Nanobody mutations at the interface with a cyclophilin-like domain

The target was a bacterial cyclophilin-like domain-containing protein.

Target sequence: MPLMPQTTFAQQQTPSNGQERGMNISMLAGDKVVMFHLEDSATTRDFVAMLPLELTLEDYAATEKIGTLPRKLDVSGAAAGSTPVEGDIAYYAPWGNLAIYHKGFEYSPGLVRLGRIESGIETIRKPGAVAVRFEVAKD

Starting nanobody sequence, numbered sequentially along the chain: EVQLVESGGGLVQPGRSLTLSCAASGFDVSDTLMGWYRQAPGKQRELVAAIFESLIYYADSVKGRFTISRDNAKNSIYLQMNSLRPEDTALYYCAAFEVFEVEKYWGQGTQVTVSS

Backbone model:
């Protein structure tokens, strides 16, 4: 039988990186859905590994909603901070929280960008704390 | 009570080096985003460097010349400033980022003057 080997070389043409870069996730908030596209990084892979995840998001600083994660994320290789813009989802390493922006803010050291809102931003803009569930989205 | 005490400033010639120190009390530097700001006369304070765990920031104007570091046992941070230029002349402040997007605690500052 195939003790041998050449067929194992089918990988010399790895699929052109077979996967799309990044990952899609959804956030369920009652009957509303927010869709995000996350960049491909150690930090985003670590975040996705904890899904599904339930949180309560709260308004913060008139610019974003935040929610504390149950553990810190791996920030290996991350840029030291970012300048958030409307629609960003980010992780603030010192506090261990998500931050989902509906308005921009100035450069924030310690803020690791994860990705962006693709749809449903009105749920983030609406004032008030909201219970949510994050899940890996289907392509 | 939070206190930040800077030291190590002075008058030096261009091209020389200085090490700034900041001793913190009232909190652990190991758990806190810490940074160095500087303020030249008539200018606003600007962030020069910051450190939290493996995340390290440098302003473009100092990359390659300045190094921030942390010593958790001494509850202190440092700024090694090499290849100093007259443009680095400023009052240097240690800062702790205690409240996300809102508040920083500051030291009293230490003067660095780079002049012939």
């Amino acid at each position: 039988m195939p003790l041998m080997p050449q067929t194992t070389f089918a990988q010399q043409q790895t699929p052109s990186n077979g996967q799309e870069r990044g990952m899609n996730i959804s956030m369920l908030a009652g009957d509303k859905v927010v869709m995000f596209h996350l960049e491909d990084s150690a930090t985003t892979r670590d975040f996705v590994a904890m899904l599904p995840l339930e949180l309560t998001l709260e308004d913060y600083a008139a610019t974003e909603k935040i929610g504390t994660l149950p553990r810190k994320l791996d920030v290996s290789g991350a840029a030291a901070g970012s300048t958030p813009v409307e629609g960003d989802i980010a992780y603030y390493a010192p506090w261990g929280n998500l931050a989902i922006y509906h308005k921009g803010f100035e450069y924030s050291p310690g803020l690791v960008r994860l990705g962006r809102i693709e749809s449903g931003i009105e749920t983030i803009r609406k004032p008030g704390a909201v219970a949510v569930r994050f899940e890996v989205a289907k392509d | 009570e939070v206190q930040l005490v800077e030291s190590g400033g002075g008058l030096v010639q261009p091209g020389r080096s200085l090490t700034l120190s900041c001793a913190a009390s009232g909190f652990d530097v190991s758990d806190t985003l810490m940074g160095w700001y500087r303020q030249a006369p008539g200018k606003q304070r600007e962030l020069v460097a910051a450190i939290f765990e493996s995340l390290i920031y440098y302003a473009d104007s100092v990359k390659g010349r300045f190094t921030i570091s942390r010593d958790n046992a001494k509850n202190s941070i440092y700024l090694q400033m090499n290849s100093l230029r007259p443009e680095d002349t400023a009052l240097y402040y240690c800062a702790a980022f205690e409240v996300f997007e809102v508040e920083k605690y500051w030291g009293q500052g230490t003067q660095v003057t780079v002049s012939s």

Every structure and outcome described here was predicted by computation, and none was measured.

1. The starting nanobody served as the first template, the best design so far, and received Val99Glu/Phe100Gly in CDR3. Val99 had rested on target Trp95, while Phe100 had packed among target Tyr60, Tyr92, Trp95 and Leu111 and made a backbone hydrogen bond with Tyr60. The pair was predicted to weaken binding greatly. No reliable complex emerged, plausibly because glycine left an aromatic pocket empty, although neither mutation was tested alone.

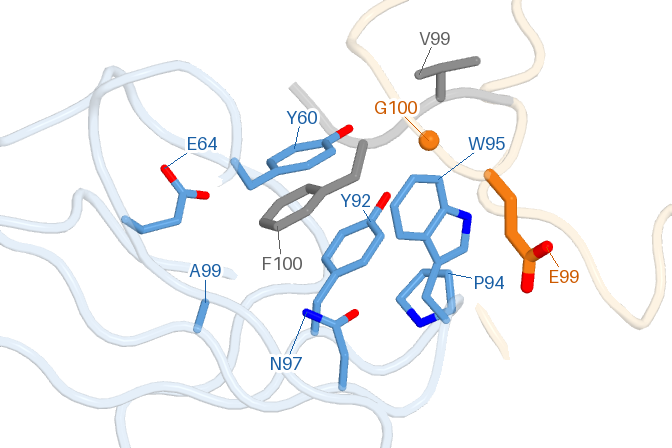
Val99Glu/Phe100Gly overlaid on the template's pose, with old side chains gray, new ones orange and target residues, including Tyr60, Tyr92 and Trp95, blue. Throughout, dashed lines are the polar contacts of just the one model drawn; the text goes by what most predictions agree on, which may be fewer bonds.

2. Glu98Pro/Phe100Asn replaced the same phenylalanine and a CDR3 glutamate that had only grazed target Trp95. Predicted affinity decreased sharply, and the nanobody could not be placed with confidence. Asparagine was probably too small and polar to replace the ring, and proline may have distorted the loop.

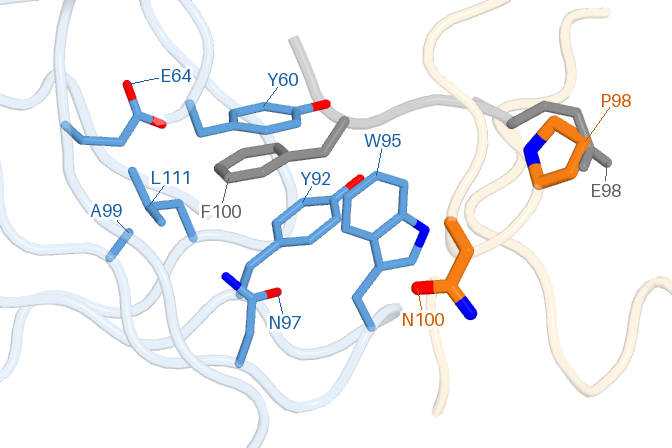
Glu98Pro/Phe100Asn overlaid on the template's pose beside target Tyr60, Tyr92 and Trp95.

3. Ser54Ile altered a CDR2 serine in marginal contact with target Val75. This candidate was expected to be a much weaker binder. It had no dependable binding mode, which the serine's slight contact did not explain.

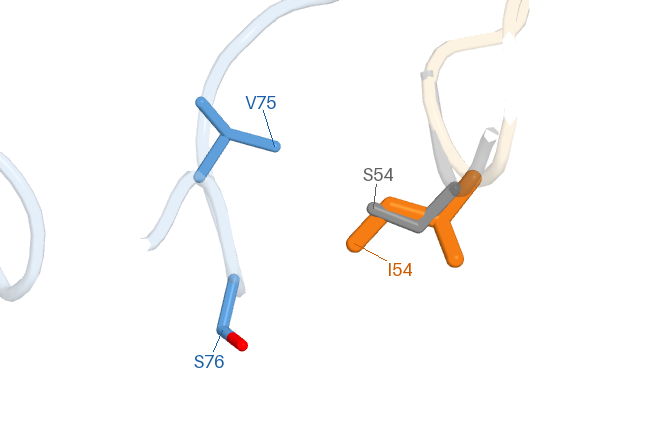
Ser54Ile beside target Val75 and Ser76.

4. Phe52Tyr/Phe97Thr changed two rings: Phe52 in CDR2 had lain against target Ala93 and Pro94, and Phe97 in CDR3 against target Pro109. The candidate was far inferior by the score, and its position on the target was uncertain. Both mutations brought hydroxyl groups to nonpolar contacts, but their separate costs were unknown.

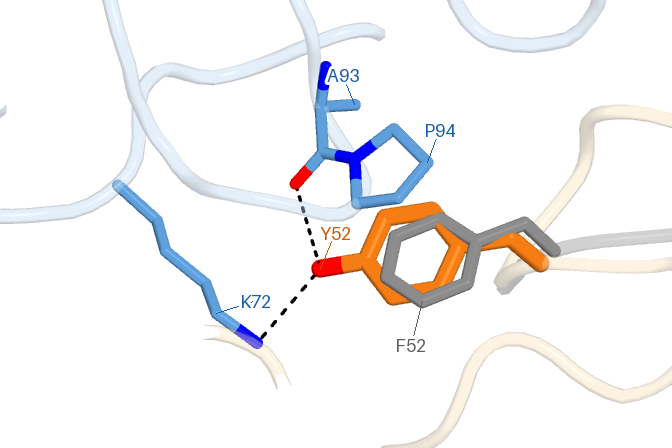
Phe52Tyr near target Lys72, Ala93 and Pro94.

5. Leu33Phe/Phe52Tyr combined the same tyrosine with a larger residue in CDR1, where Leu33 had touched target Pro94 and Pro109. A large decrease in affinity was predicted, again without a trustworthy complex. Added bulk may have crowded the rigid prolines. The shared Phe52Tyr was a suspect in both candidates, though it was not isolated.

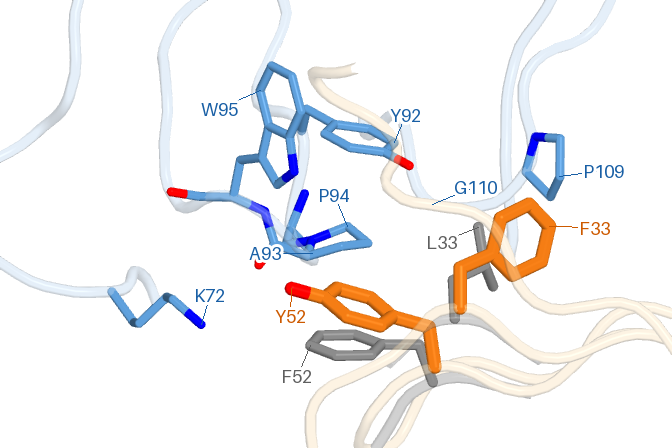
Leu33Phe/Phe52Tyr overlaid on the template's pose near target Ala93, Pro94 and Pro109.

6. Glu98Val removed the charge from the CDR3 residue that had brushed target Trp95. The mutation was predicted to strengthen binding, and the candidate became the template. Valine touched Trp95 just as lightly, so new packing was not the explanation. Shedding a charge near a nonpolar surface, or steadying the loop with a branched side chain, may have helped.

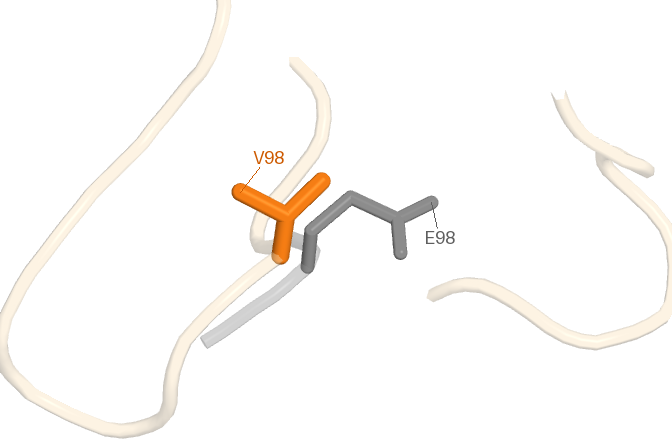
Glu98Val, with no target residue near enough to draw.

7. Asp28Ser/Val29Phe changed two CDR1 residues that had made no persistent contact with the target. Predicted affinity increased, and both mutations were carried forward. Neither new residue engaged the target, and binder Phe100 lost its contact with target Leu111. The contacts therefore did not account for the gain, which perhaps arose from better support of CDR1 within the nanobody.

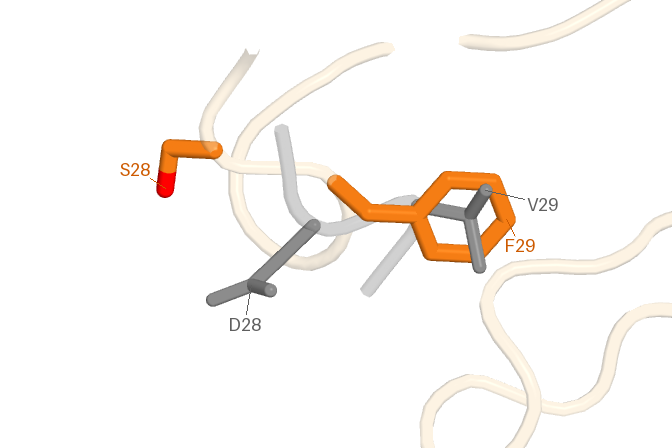
Asp28Ser/Val29Phe, with the earlier binder overlaid on the new pose and no target residue near enough to draw.

8. Ser54Ile/Val102Leu enlarged two lightly engaged residues, Ser54 near target Val75 and CDR3 Val102 near target Tyr60. The result was expected to be a stronger binder and became the template. Ile54 packed against Val75, and Leu102 against target Tyr60 and Ala61. Binder Phe100 regained target Leu111, while binder Leu55 lost target Ala78. Fuller hydrophobic contact probably helped. Since Ser54Ile alone had fared badly in candidate 3, its effect apparently depended on Leu102 or the intervening mutations.

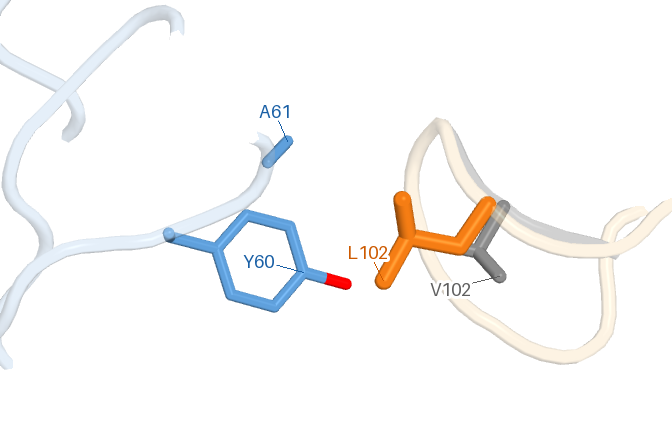
Val102Leu beside target Tyr60 and Ala61.

9. Tyr57Phe/Phe100Tyr removed a hydroxyl from the CDR2 ring lying on target Tyr107 and added one to the CDR3 ring in the aromatic pocket. Together they were predicted to weaken binding substantially. Phe57 kept its contact, while Tyr100 gained a hydrogen bond to target Glu64 but lost target Leu111. That bond may not have repaid the cost of burying a polar group, although a penalty at position 57 could not be excluded.

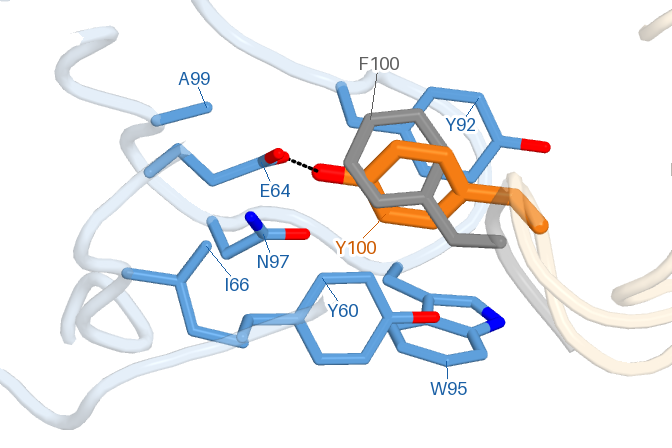
Phe100Tyr among target Tyr60, Glu64, Tyr92 and Trp95.

10. Leu33Tyr/Phe52Leu put a ring where leucine had met target Pro94 and Pro109, and removed the ring that had covered target Ala93 and Pro94. By the score, this candidate was far inferior to the template. No convincing complex was obtained, suggesting that aromatic and aliphatic shapes were not interchangeable between these sites.

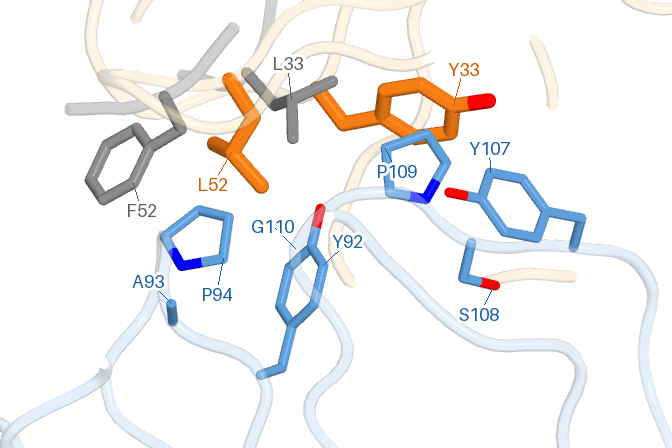
Leu33Tyr/Phe52Leu near target Ala93, Pro94 and Pro109.

11. Leu55Phe/Phe100Gly enlarged a CDR2 leucine that had contacted target Val75, Ala80 and Gly110, and deleted the ring from the aromatic pocket. Predicted affinity decreased steeply. Phe55 additionally reached target Ala93 and Val112, but Gly100 only skimmed target Trp95. Binder Phe97 parted from target Pro109, and binder Glu101 lost its hydrogen bond to target Tyr101. CDR3 seemed to have loosened, though either mutation could have contributed to the decline.

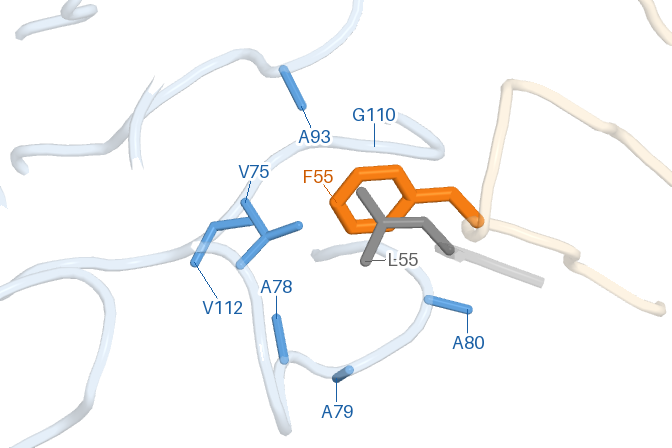
Leu55Phe among target Val75, Ala80, Ala93, Gly110 and Val112.

12. Phe97Asp/Val99Glu introduced two acids into CDR3, replacing residues that had packed against target Pro109 and Trp95, respectively. This candidate was superior by the score and became the template. Asp97 hydrogen-bonded to target Tyr92, whereas Glu99 only grazed target Tyr60 and Trp95. Binder Phe100 traded packing on Tyr60 for target Ser108, binder Glu101 settled against target Tyr101, and binder Leu33 lost target Pro94. A carboxylate is a good partner for a tyrosine hydroxyl, so the new bond may have contributed, but the gain belonged to the pair.

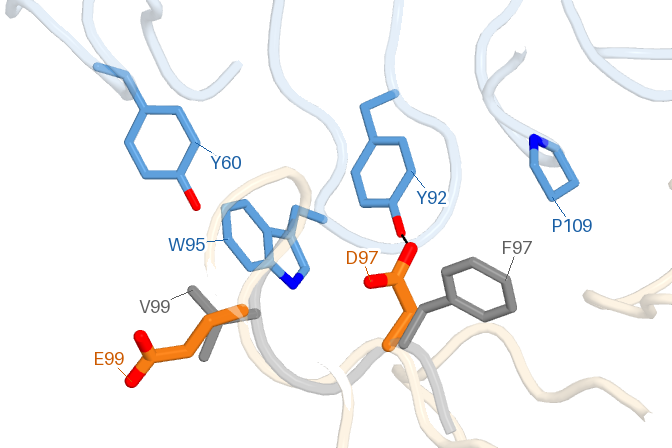
Phe97Asp/Val99Glu near target Tyr60, Tyr92, Trp95 and Pro109.

13. Asp31Thr/Leu33Ile altered CDR1, where Asp31 had lightly touched target Lys72, Pro94 and Trp95, and Leu33 had rested on target Pro109. The candidate was expected to be a weaker binder. Ile33 added contacts with target Tyr92 and Pro94, but Thr31 no longer reached Lys72. Loss of a weak charge attraction, or an awkward fit of isoleucine, may have outweighed the extra packing.

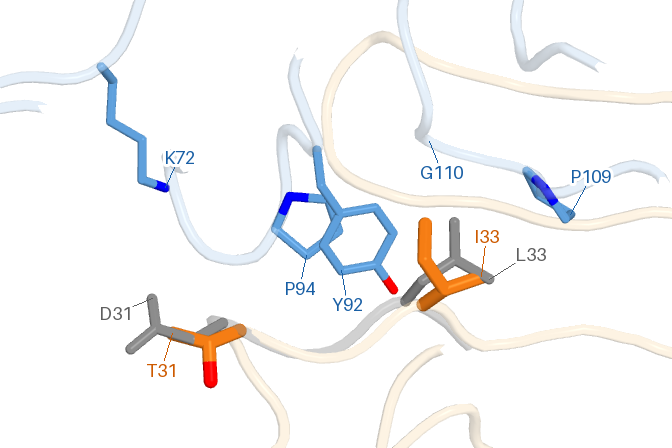
Asp31Thr/Leu33Ile near target Lys72, Tyr92, Pro94 and Pro109.

14. Leu55Phe alone replaced the leucine lying against target Val75, Ala80 and Gly110. It was predicted to weaken binding greatly. The ring again added target Ala93 and Val112, but the binder's framework residue Leu47 lost target Pro109. The larger side chain probably shifted the nanobody on its site, so that more contact locally meant a poorer fit overall.

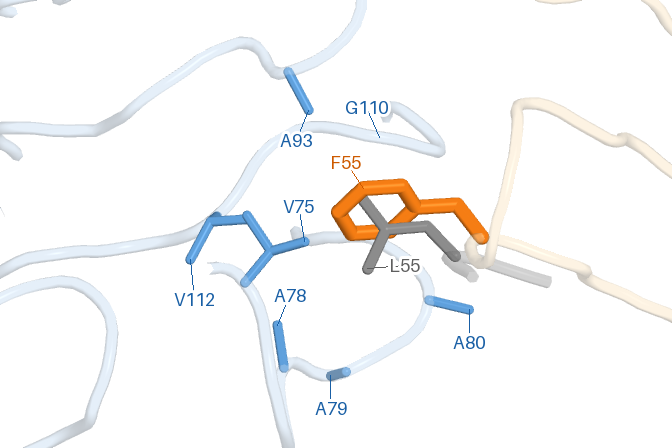
Leu55Phe beside target Val75, Ala80, Ala93, Gly110 and Val112.

15. Asp97Asn/Phe100Gly neutralized the partner of target Tyr92 and removed the ring held among target Tyr92, Trp95, Ser108 and Leu111. A much weaker binder was expected. Asn97 kept the Tyr92 bond and added a backbone hydrogen bond with Trp95, which Gly100 scarcely touched. Binder Glu101 took over the backbone bond with target Tyr60 but lost its bond to target Tyr101. The rearranged polar contacts apparently could not compensate for an empty pocket, although the lost charge may also have mattered.

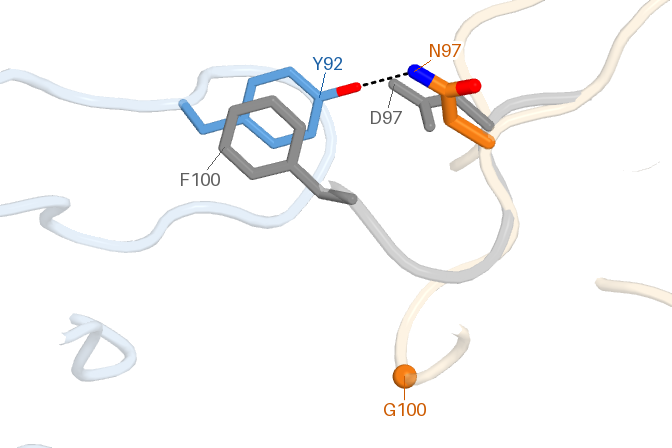
Asp97Asn/Phe100Gly near target Tyr92, with the earlier binder overlaid on the new pose.

The best design overall was candidate 12, carrying Asp28Ser/Val29Phe/Ser54Ile/Phe97Asp/Glu98Val/Val99Glu/Val102Leu. It was far superior to the starting nanobody by the score, and its interface was modelled with confidence.

Final sequence: EVQLVESGGGLVQPGRSLTLSCAASGFSFSDTLMGWYRQAPGKQRELVAAIFEILIYYADSVKGRFTISRDNAKNSIYLQMNSLRPEDTALYYCAADVEFELEKYWGQGTQVTVSS

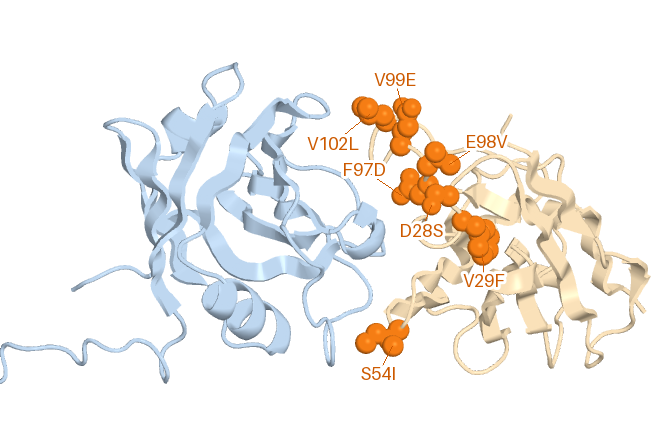
The final complex, with the target pale blue, the binder pale orange and side chains that differ from the start as orange spheres.

The predictions favored a binder with phenylalanine at position 100, seated against target Tyr92, Trp95, Ser108 and Leu111 and joined by a backbone hydrogen bond to target Tyr60. Every candidate that replaced it fared far worse, though each carried a second mutation. Around this ring, the preferred CDR3 offered hydrogen-bond acceptors to target tyrosines (Asp97 to Tyr92, Glu101 to Tyr101), laid Leu102 on target Tyr60 and Ala61, and had valine rather than glutamate at position 98.

Elsewhere, the predictions favored closely fitted hydrophobic side chains: binder Leu33, Leu47 and Ala50 around target Pro109, Phe52 on target Ala93 and Pro94, Tyr57 on target Tyr107, and Leu55 near target Val75, joined there by Ile54 in the later background only. They argued against phenylalanine at binder position 55 and, less directly, against rings at 33 or added hydroxyls at 52 and 100. Extra contacts alone were an unreliable guide to predicted affinity.